# Substitutions in a nanobody against a cyanobacterial DUF433 protein

The target is a DUF433 domain-containing protein from Cyanophyceae, and the sequence used may be just one domain of it. The site is mostly helical and rich in aromatic and aliphatic side chains, with some loop residues at its edges.

Target sequence: MQIQDYFNFLAPDDIRIKGSRIGIESVLYEYIYRAKTPEEIAEQFETITLEDVYATILYYIFNPLGFNQR

The binder is a 125-residue nanobody (VHH), numbered sequentially along its chain rather than by an antibody scheme.

Starting design: QVQLQESGGGTVQPGGSLKLSCSAAPETSLSTYAMGWFRQAPGQEREFVAGIMSFFDITYYADSVKGRFTISRDNAMNAVYLQMNSVKAEDTAVYYCAARSGIGGVVRPELVDYWGQGTQVTVSS

Backbone model:
Amino acid sequence: MQIQDYFNFLAPDDIRIKGSRIGIESVLYEYIYRAKTPEEIAEQFETITLEDVYATILYYIFNPLGFNQR
Amino acid sequence: QVQLQESGGGTVQPGGSLKLSCSAAPETSLSTYAMGWFRQAPGQEREFVAGIMSFFDITYYADSVKGRFTISRDNAMNAVYLQMNSVKAEDTAVYYCAARSGIGGVVRPELVDYWGQGTQVTVSS
Repeated sequence: MQIQDYFNFLAPDDIRIKGSRIGIESVLYEYIYRAKTPEEIAEQFETITLEDVYATILYYIFNPLGFNQR
Repeated sequence: QVQLQESGGGTVQPGGSLKLSCSAAPETSLSTYAMGWFRQAPGQEREFVAGIMSFFDITYYADSVKGRFTISRDNAMNAVYLQMNSVKAEDTAVYYCAARSGIGGVVRPELVDYWGQGTQVTVSS
């Protein structure tokens, strides 16, 4: 499954995980600023899987400019 | 120490297809590594082509090859492949298999832990 297949690209600043209403920024906030493990994040959000969390982190690594937040 | 061996390189006509393989000895399970392909043309820096994640088969591609190349993993064969379709002259390069341990992806060459020796792909009419 290709990385873009995990997301709905609704707008340049509105990217959501397929099968969920969760935006990637919610997952990345927990990962970057709350230092949560991918497993903890997947447990926190009932509508996303561990695979979705890993896909989101990988997307951020490739596209940091879209989520370049301090 | 991981030793990666590429194979399948050669000469192919524009618009043709070629499949590259990357394997390691059985004592080194590639299933635990993020794997990828890079390429280097003469006088150019080594550039990312395609990658596959270490836990899930999440694939990602450089824009220049997206829709034409497919990376895949076969854990039973302890191998990673690059299917190259609709090849172009600009695809001519030495192709390197790359492995990285841990969580993450193989995108930047400075983060790669292990490299193969490379296999030449030449697209000529």

All structures and binding outcomes here are computed, and none has been measured. Each variant is built on the running best and compared with it. Substitutions are always in the binder. The first running best is the starting design, which the model cannot place reliably on the target.

## F56A and I58M

With F56A and I58M in CDR2, predicted binding is weaker. One removes an aromatic ring and the other swaps a branched side chain for a flexible one. Neither design docks convincingly, so contacts cannot explain the result. The starting design stays.

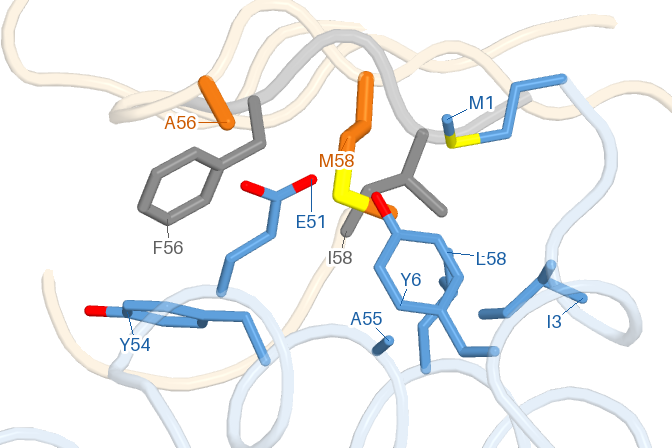
F56A and I58M near target M1, I3, Y6, E51, Y54, A55 and L58, with old side chains gray, new ones orange and target residues blue. The close-ups each come from a single predicted structure, whose polar contacts are dashed; the text goes by what most predictions agree on, which may be fewer bonds.

## E110N

E110N in CDR3 makes the nanobody more likely to bind, by the model. The complex now has a defined pose, although binder N110 forms no lasting contact with the target. Removing a negative charge may favor a useful loop conformation, but that is an inference. This variant becomes the running best.

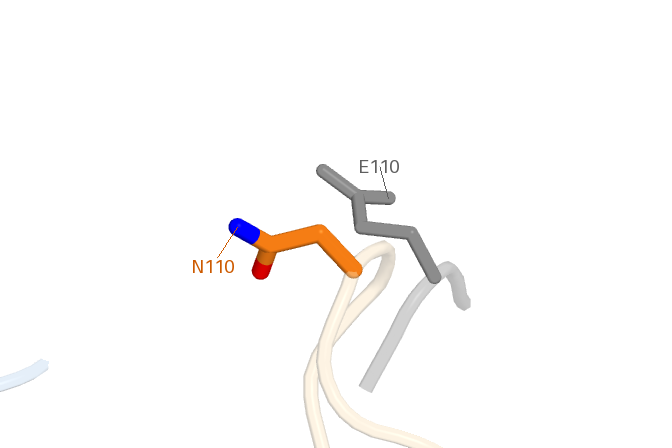
E110N, with no target residue close enough to be drawn.

## G102I and L111N

Predicted affinity is higher with G102I and L111N, both in CDR3. Binder G102 had no persistent contact, whereas I102 rests against target Y54 and hydrogen-bonds through its backbone to target Y31. Position 111 is unengaged before and after.

The pose also shifts. Binder F38, M53 and F55 gain contacts with target F62, I57 and Y54, respectively, while binder I58, V106 and R108 leave target I3, L58 and I61. An added hydrophobic side chain plausibly suits this surface, but neither substitution is tested alone. Both are carried forward.

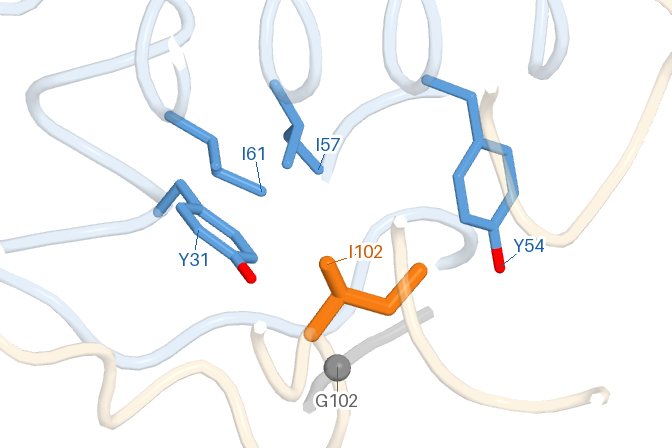
G102I with target Y31, Y54, I57 and I61, the old binder laid onto the new pose.

## F56Y and R108V

F56Y in CDR2 and R108V in CDR3 together have a positive predicted effect. Binder Y56 lies against target L50, E51 and Y54 as phenylalanine did, keeping the ring and adding a hydroxyl at a partly polar patch. Position 108 loses its charge and holds no contact in either form. Elsewhere, binder N111 now meets target I61 and hydrogen-bonds to its backbone. The credit cannot be divided, and both substitutions enter the running best.

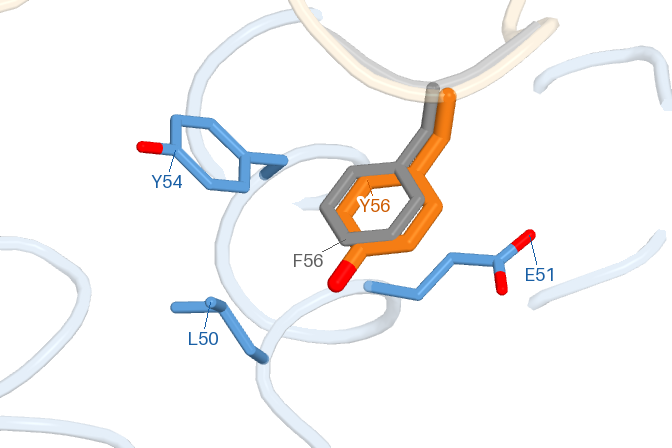
F56Y beside target L50, E51 and Y54.

## R100A

R100A in CDR3 leaves predicted binding about the same. Alanine touches target I61 just as arginine did, which suggests that the long charged side chain adds little. Binder Y60 loses its contact with target N63 at no evident cost. The running best keeps R100.

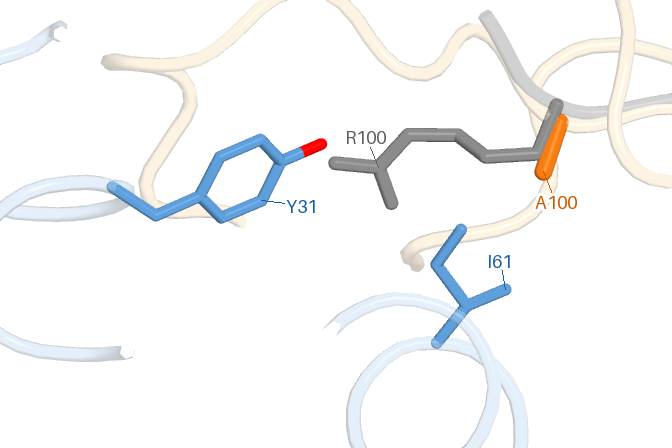
R100A with target Y31 and I61.

## M53I and G104A

Combining M53I in CDR2 with G104A in CDR3 is expected to hurt. Binder I53 retains methionine's contacts with target Y54, I57 and L58. Binder G104 only grazed target Y31, A35 and K36, while alanine sits against Y31 and A35. Binder R100 gains a hydrogen bond to the backbone of target I61, but binder N111 loses both its bond and its packing there. Either substitution could be responsible, and neither is kept.

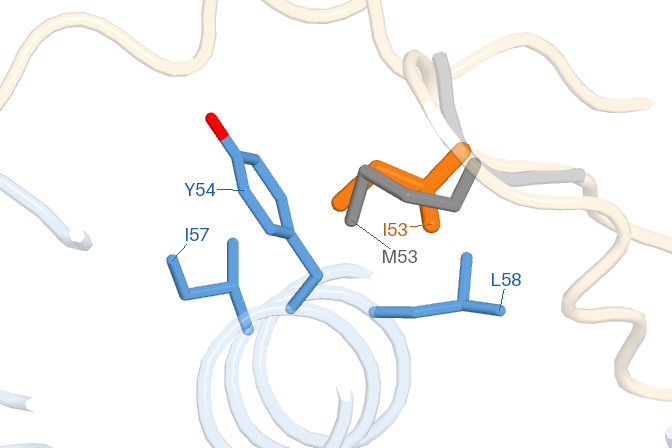
M53I against target Y54, I57 and L58.

## M53I

M53I alone also lowers predicted affinity. The side chain still meets target Y54, I57 and L58, and binder I58 gains target I3. However, the backbone hydrogen bond between binder D57 and target M1 disappears, and binder N111 again leaves target I61. Isoleucine branches close to the backbone and may fit these helix residues less well than flexible methionine. M53 stays.

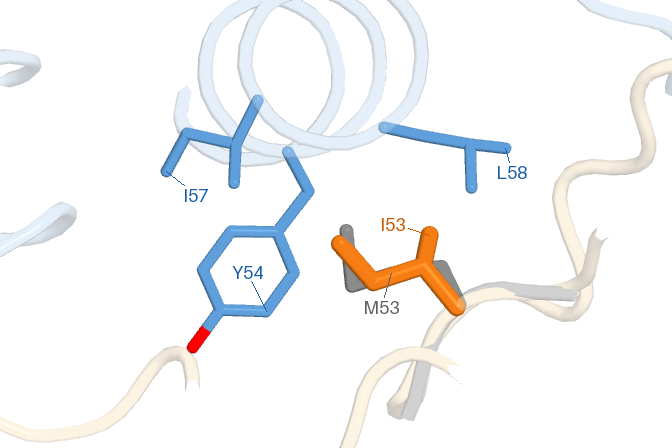
M53I, made alone, with target Y54, I57 and L58.

## M53L and N111R

Predicted binding is much weaker with M53L and N111R. Leucine keeps target Y54 and L58 but misses I57. Arginine at 111 loses asparagine's hydrogen bond and packing with target I61 and finds no replacement.

Binder I58 trades target Y54 for I3, binder Y60 leaves target L58, and binder I102 loses its bond to target Y31. Both CDR2 and CDR3 are disturbed, so the cost cannot be assigned to one substitution. The pair is discarded.

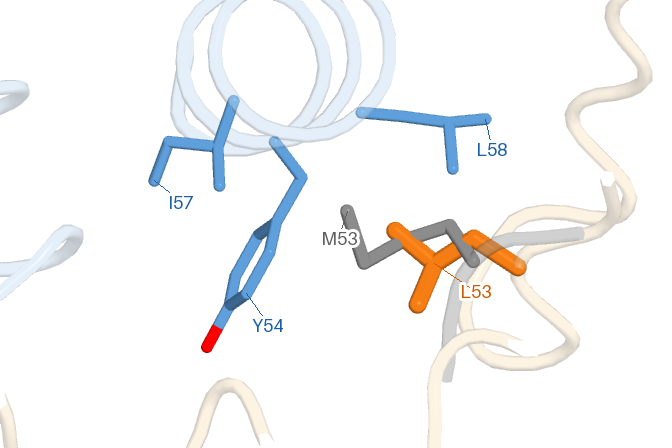
M53L next to target Y54, I57 and L58.

## M53I and F55Y

The nanobody is less likely to bind, by the model, with M53I and F55Y in CDR2. Position 53 keeps its partners, and binder Y55 touches target Y54 as phenylalanine did. Binder A34, I58 and I102 gain target F62, I3 and I57, respectively, but the bond from binder D57 to target M1 is lost. Since M53I is unfavorable alone, this says little about the added hydroxyl. The running best is unchanged.

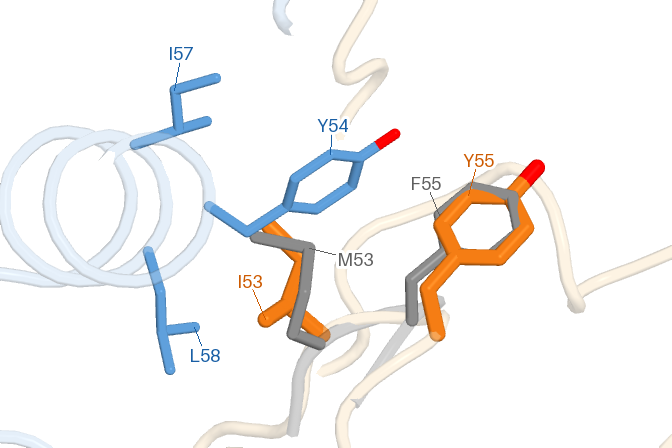
M53I and F55Y with target Y54, I57 and L58.

## G36S

G36S in CDR1 has a strongly negative predicted effect. Glycine only brushed target F62, whereas serine presses against it. Binder I58 and V107 gain target I3 and Y31, but binder Y60 leaves target L58, and the hydrogen bonds from binder G105 to target Y31 and binder N111 to target I61 break. Glycine probably leaves room for the target's ring, which even a small polar side chain would crowd. G36 is retained.

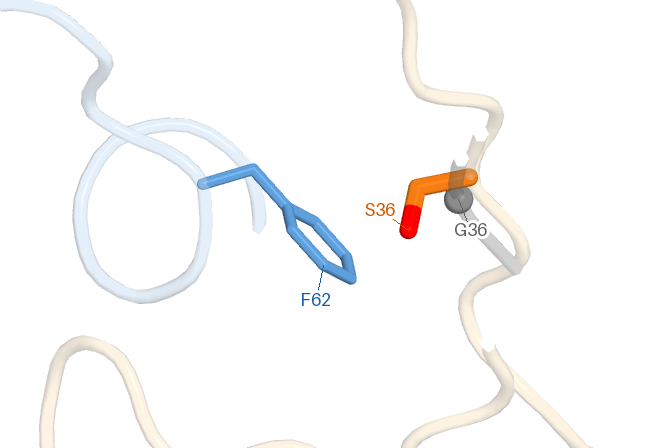
G36S beside target F62.

## Y56I

With Y56I, predicted affinity is far lower. Tyrosine covered target L50, E51 and Y54, while isoleucine reaches only E51 and Y54. Binder N111 also leaves target I61, and new contacts from binder P109 and N110 to target Y60 and P64 do not compensate. A flat ring seems to span this patch better than a short branched side chain. Y56 stays.

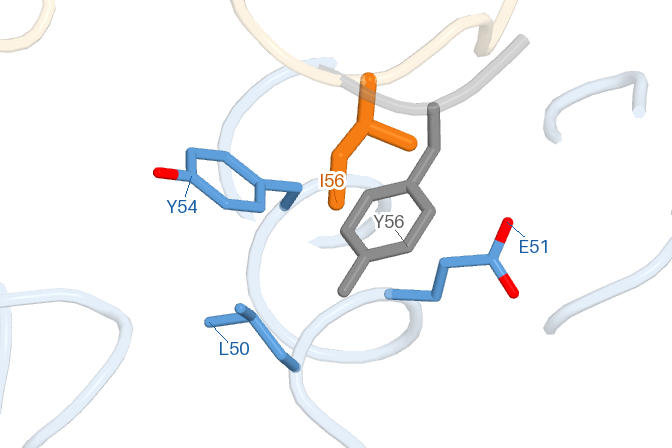
Y56I with target L50, E51 and Y54.

## D57P and P109G

D57P in CDR2 and P109G in CDR3 make essentially no difference to predicted binding. Proline keeps the backbone hydrogen bond to target M1, presumably through its carbonyl, since it has no amide hydrogen. Position 109 has no regular partner either way. The backbone bond between binder G105 and target Y31 is lost, so it appears dispensable here. The pair is not adopted.

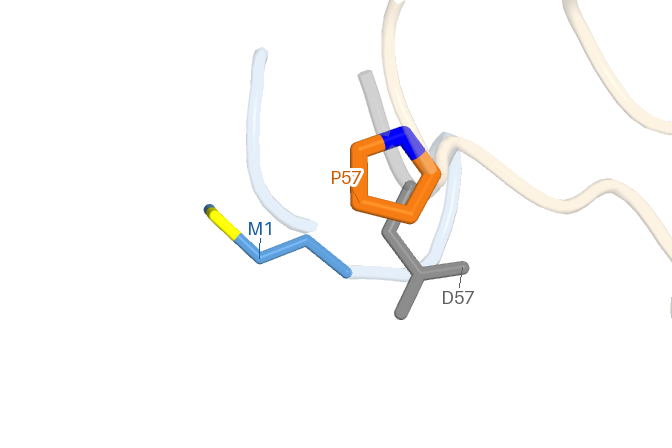
D57P next to target M1.

## Y60Q

Y60Q in CDR2 is expected to hurt. Binder Y60 contacted target I3, L58, Y59, F62 and N63, and glutamine keeps only I3. Binder I102 gains target I57, but binder G105 and N111 lose their hold on target Y31 and I61. A narrower, polar side chain probably cannot fill this largely hydrophobic hollow. The tyrosine remains.

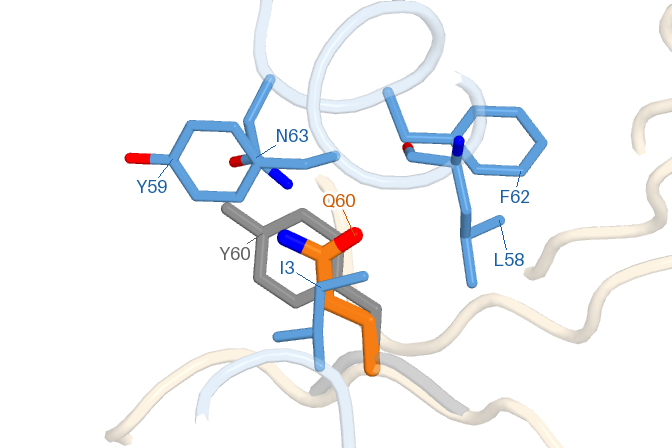
Y60Q among target I3, L58, Y59, F62 and N63.

## T32D and M53I

Pairing T32D in CDR1 with M53I gives weaker predicted binding. Position 32 is unengaged as either threonine or aspartate. Binder I53 keeps the same partners, binder I58 gains target I3, and binder D57 loses its bond to target M1. These changes also occur with M53I alone, so there is no sign that the new charge offsets it. Neither is kept.

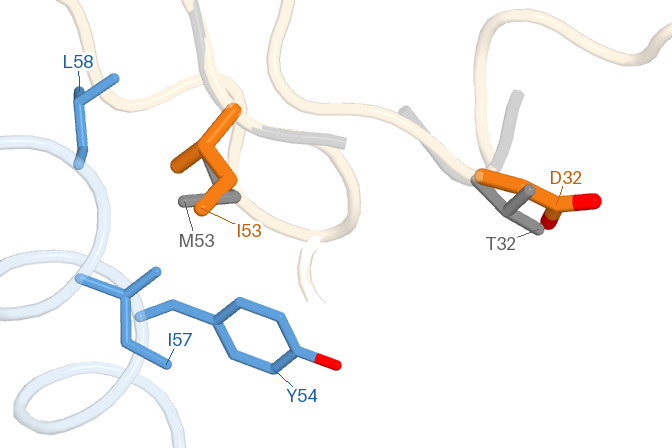
M53I and T32D, with target Y54, I57 and L58.

## F55W

The predicted effect of F55W is negative. Tryptophan keeps phenylalanine's contact with target Y54 and adds a hydrogen bond to it. The contacts do not explain the decline, though the larger ring may be harder to accommodate. An extra hydrogen bond does not guarantee a better design, and F55 stays.

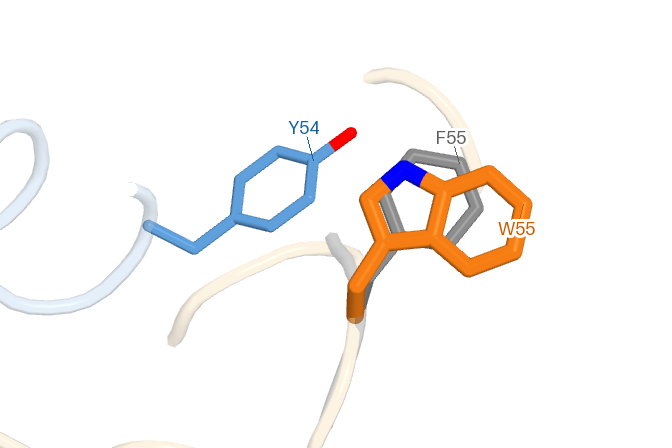
F55W against target Y54.

## M53E

M53E makes the nanobody far less likely to bind, by the model. Methionine nestled against target Y54, I57 and L58, but with glutamate no dependable pose is found. Burying a carboxylate among these residues would strip away its water without supplying a countercharge, a likely reason for the drop. The variant is set aside.

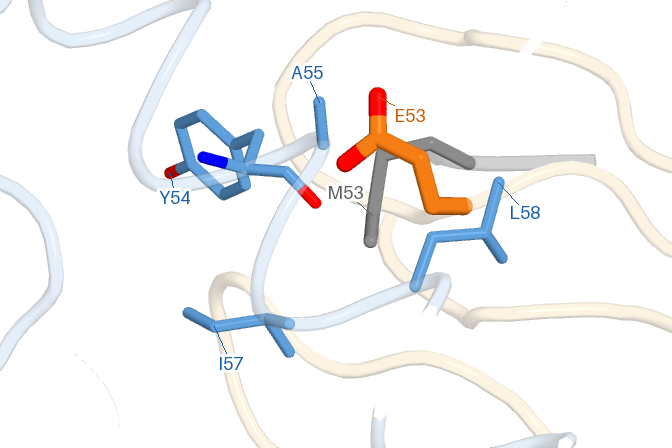
M53E laid onto the earlier design's pose, with target Y54, A55, I57 and L58.

## Y56W and I58L

Y56W with I58L lowers predicted affinity sharply. Tryptophan keeps target L50, E51 and Y54 and adds a hydrogen bond to E51. At binder position 58, leucine retains target Y6, Y54 and A55 but exchanges target L58 for I3.

Binder Y60 and V107 gain target Q4 and I32, while binder I102 loses its bond to target Y31. The larger ring, the altered branching or both may unsettle the fit. The running best stands.

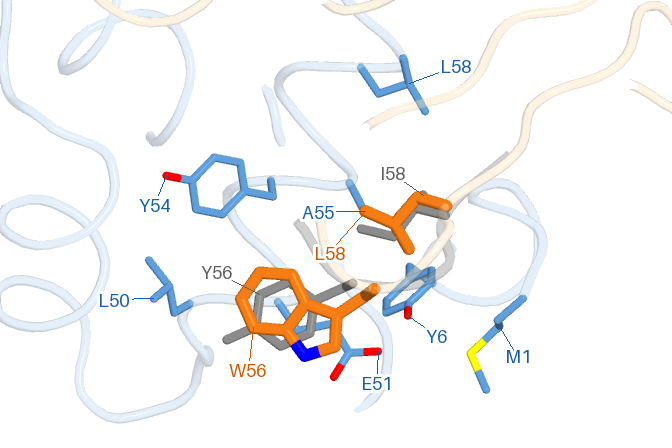
Y56W and I58L with target M1, Y6, L50, E51, Y54, A55 and L58.

## V112I

V112I in CDR3 is expected to help. Valine made no sustained contact, whereas isoleucine, one carbon longer, reaches target F62. Neighboring binder N111 also gains a hydrogen bond to target Y60. The extra reach probably adds hydrophobic cover to the target's ring and steadies this part of the loop. This variant becomes the running best.

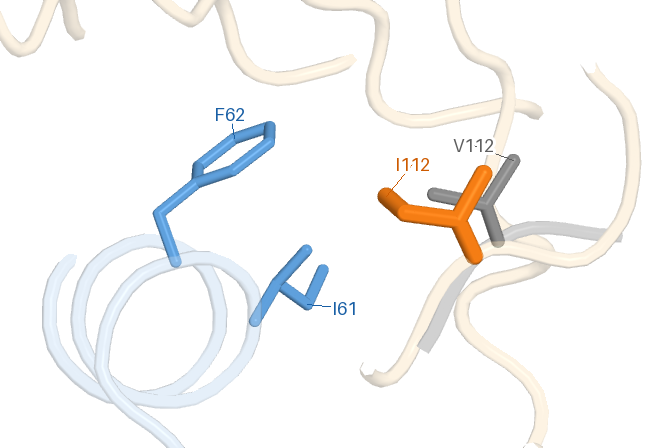
V112I near target I61 and F62.

## Y60L and G105S

Predicted binding is weaker with Y60L in CDR2 and G105S in CDR3. Leucine preserves tyrosine's contacts with target I3, L58, Y59 and F62. Serine loses glycine's backbone bond to target Y31 and only skims target I32. Binder P109 gains target Y60, but binder N111 loses its hydrogen bonds and packing with that residue. Either substitution could cause the decline, and neither is carried forward.

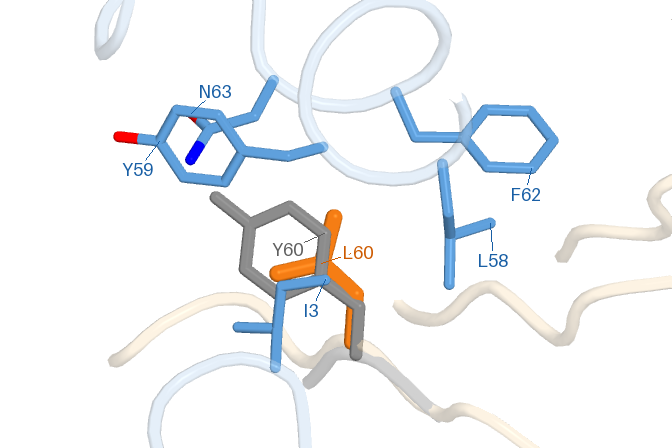
Y60L among target I3, L58, Y59, F62 and N63.

## The final design

The best design overall carries F56Y, G102I, R108V, E110N, L111N and V112I. Its predicted binding is much stronger than that of the starting design, and its interface is modelled with confidence.

Final sequence: QVQLQESGGGTVQPGGSLKLSCSAAPETSLSTYAMGWFRQAPGQEREFVAGIMSFYDITYYADSVKGRFTISRDNAMNAVYLQMNSVKAEDTAVYYCAARSIIGGVVVPNNIDYWGQGTQVTVSS

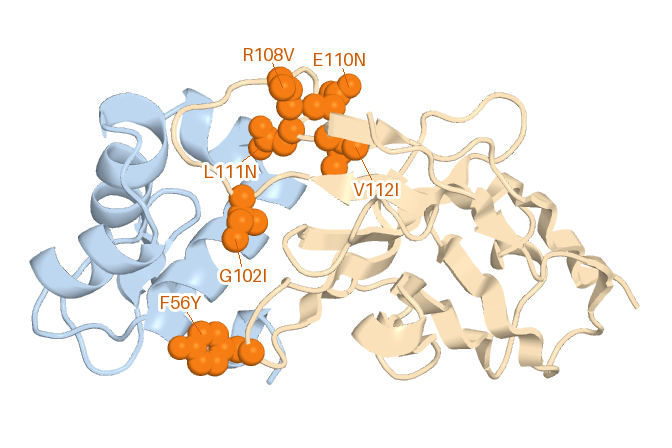
The whole final complex, with the target pale blue, the binder pale orange and side chains that differ from the start as orange spheres.

## What this target wants from a binder

The predictions favor hydrophobic cover of the target helix around Y54, I57 and L58, supplied mainly by CDR2. They favor flexible, nonpolar methionine at binder position 53, phenylalanine at 55 and tyrosine at 56, with I58 and I102 also closing around target Y54. Binder Y60 spans target I3, L58, Y59 and F62. Target F62 is best served by binder I112 and framework F38 and F48, with glycine at 36 leaving it room.

Hydrogen bonds line the edges of the modelled interface. The backbones of binder D57 and T59 pair with the target's N-terminus, those of I102 and G105 bond to target Y31, and binder N111 engages target Y60. Neutral asparagine is preferred to glutamate at binder position 110, while the side chains at 57, 100 and 109 appear more tolerant.

The predictions argue against charge or isoleucine at binder position 53, serine at 36, tryptophan at 55, isoleucine at 56 and glutamine at 60. Tryptophan at 56, leucine at 53, 58 or 60, and arginine at 111 are also suspect, although they appear only in paired substitutions.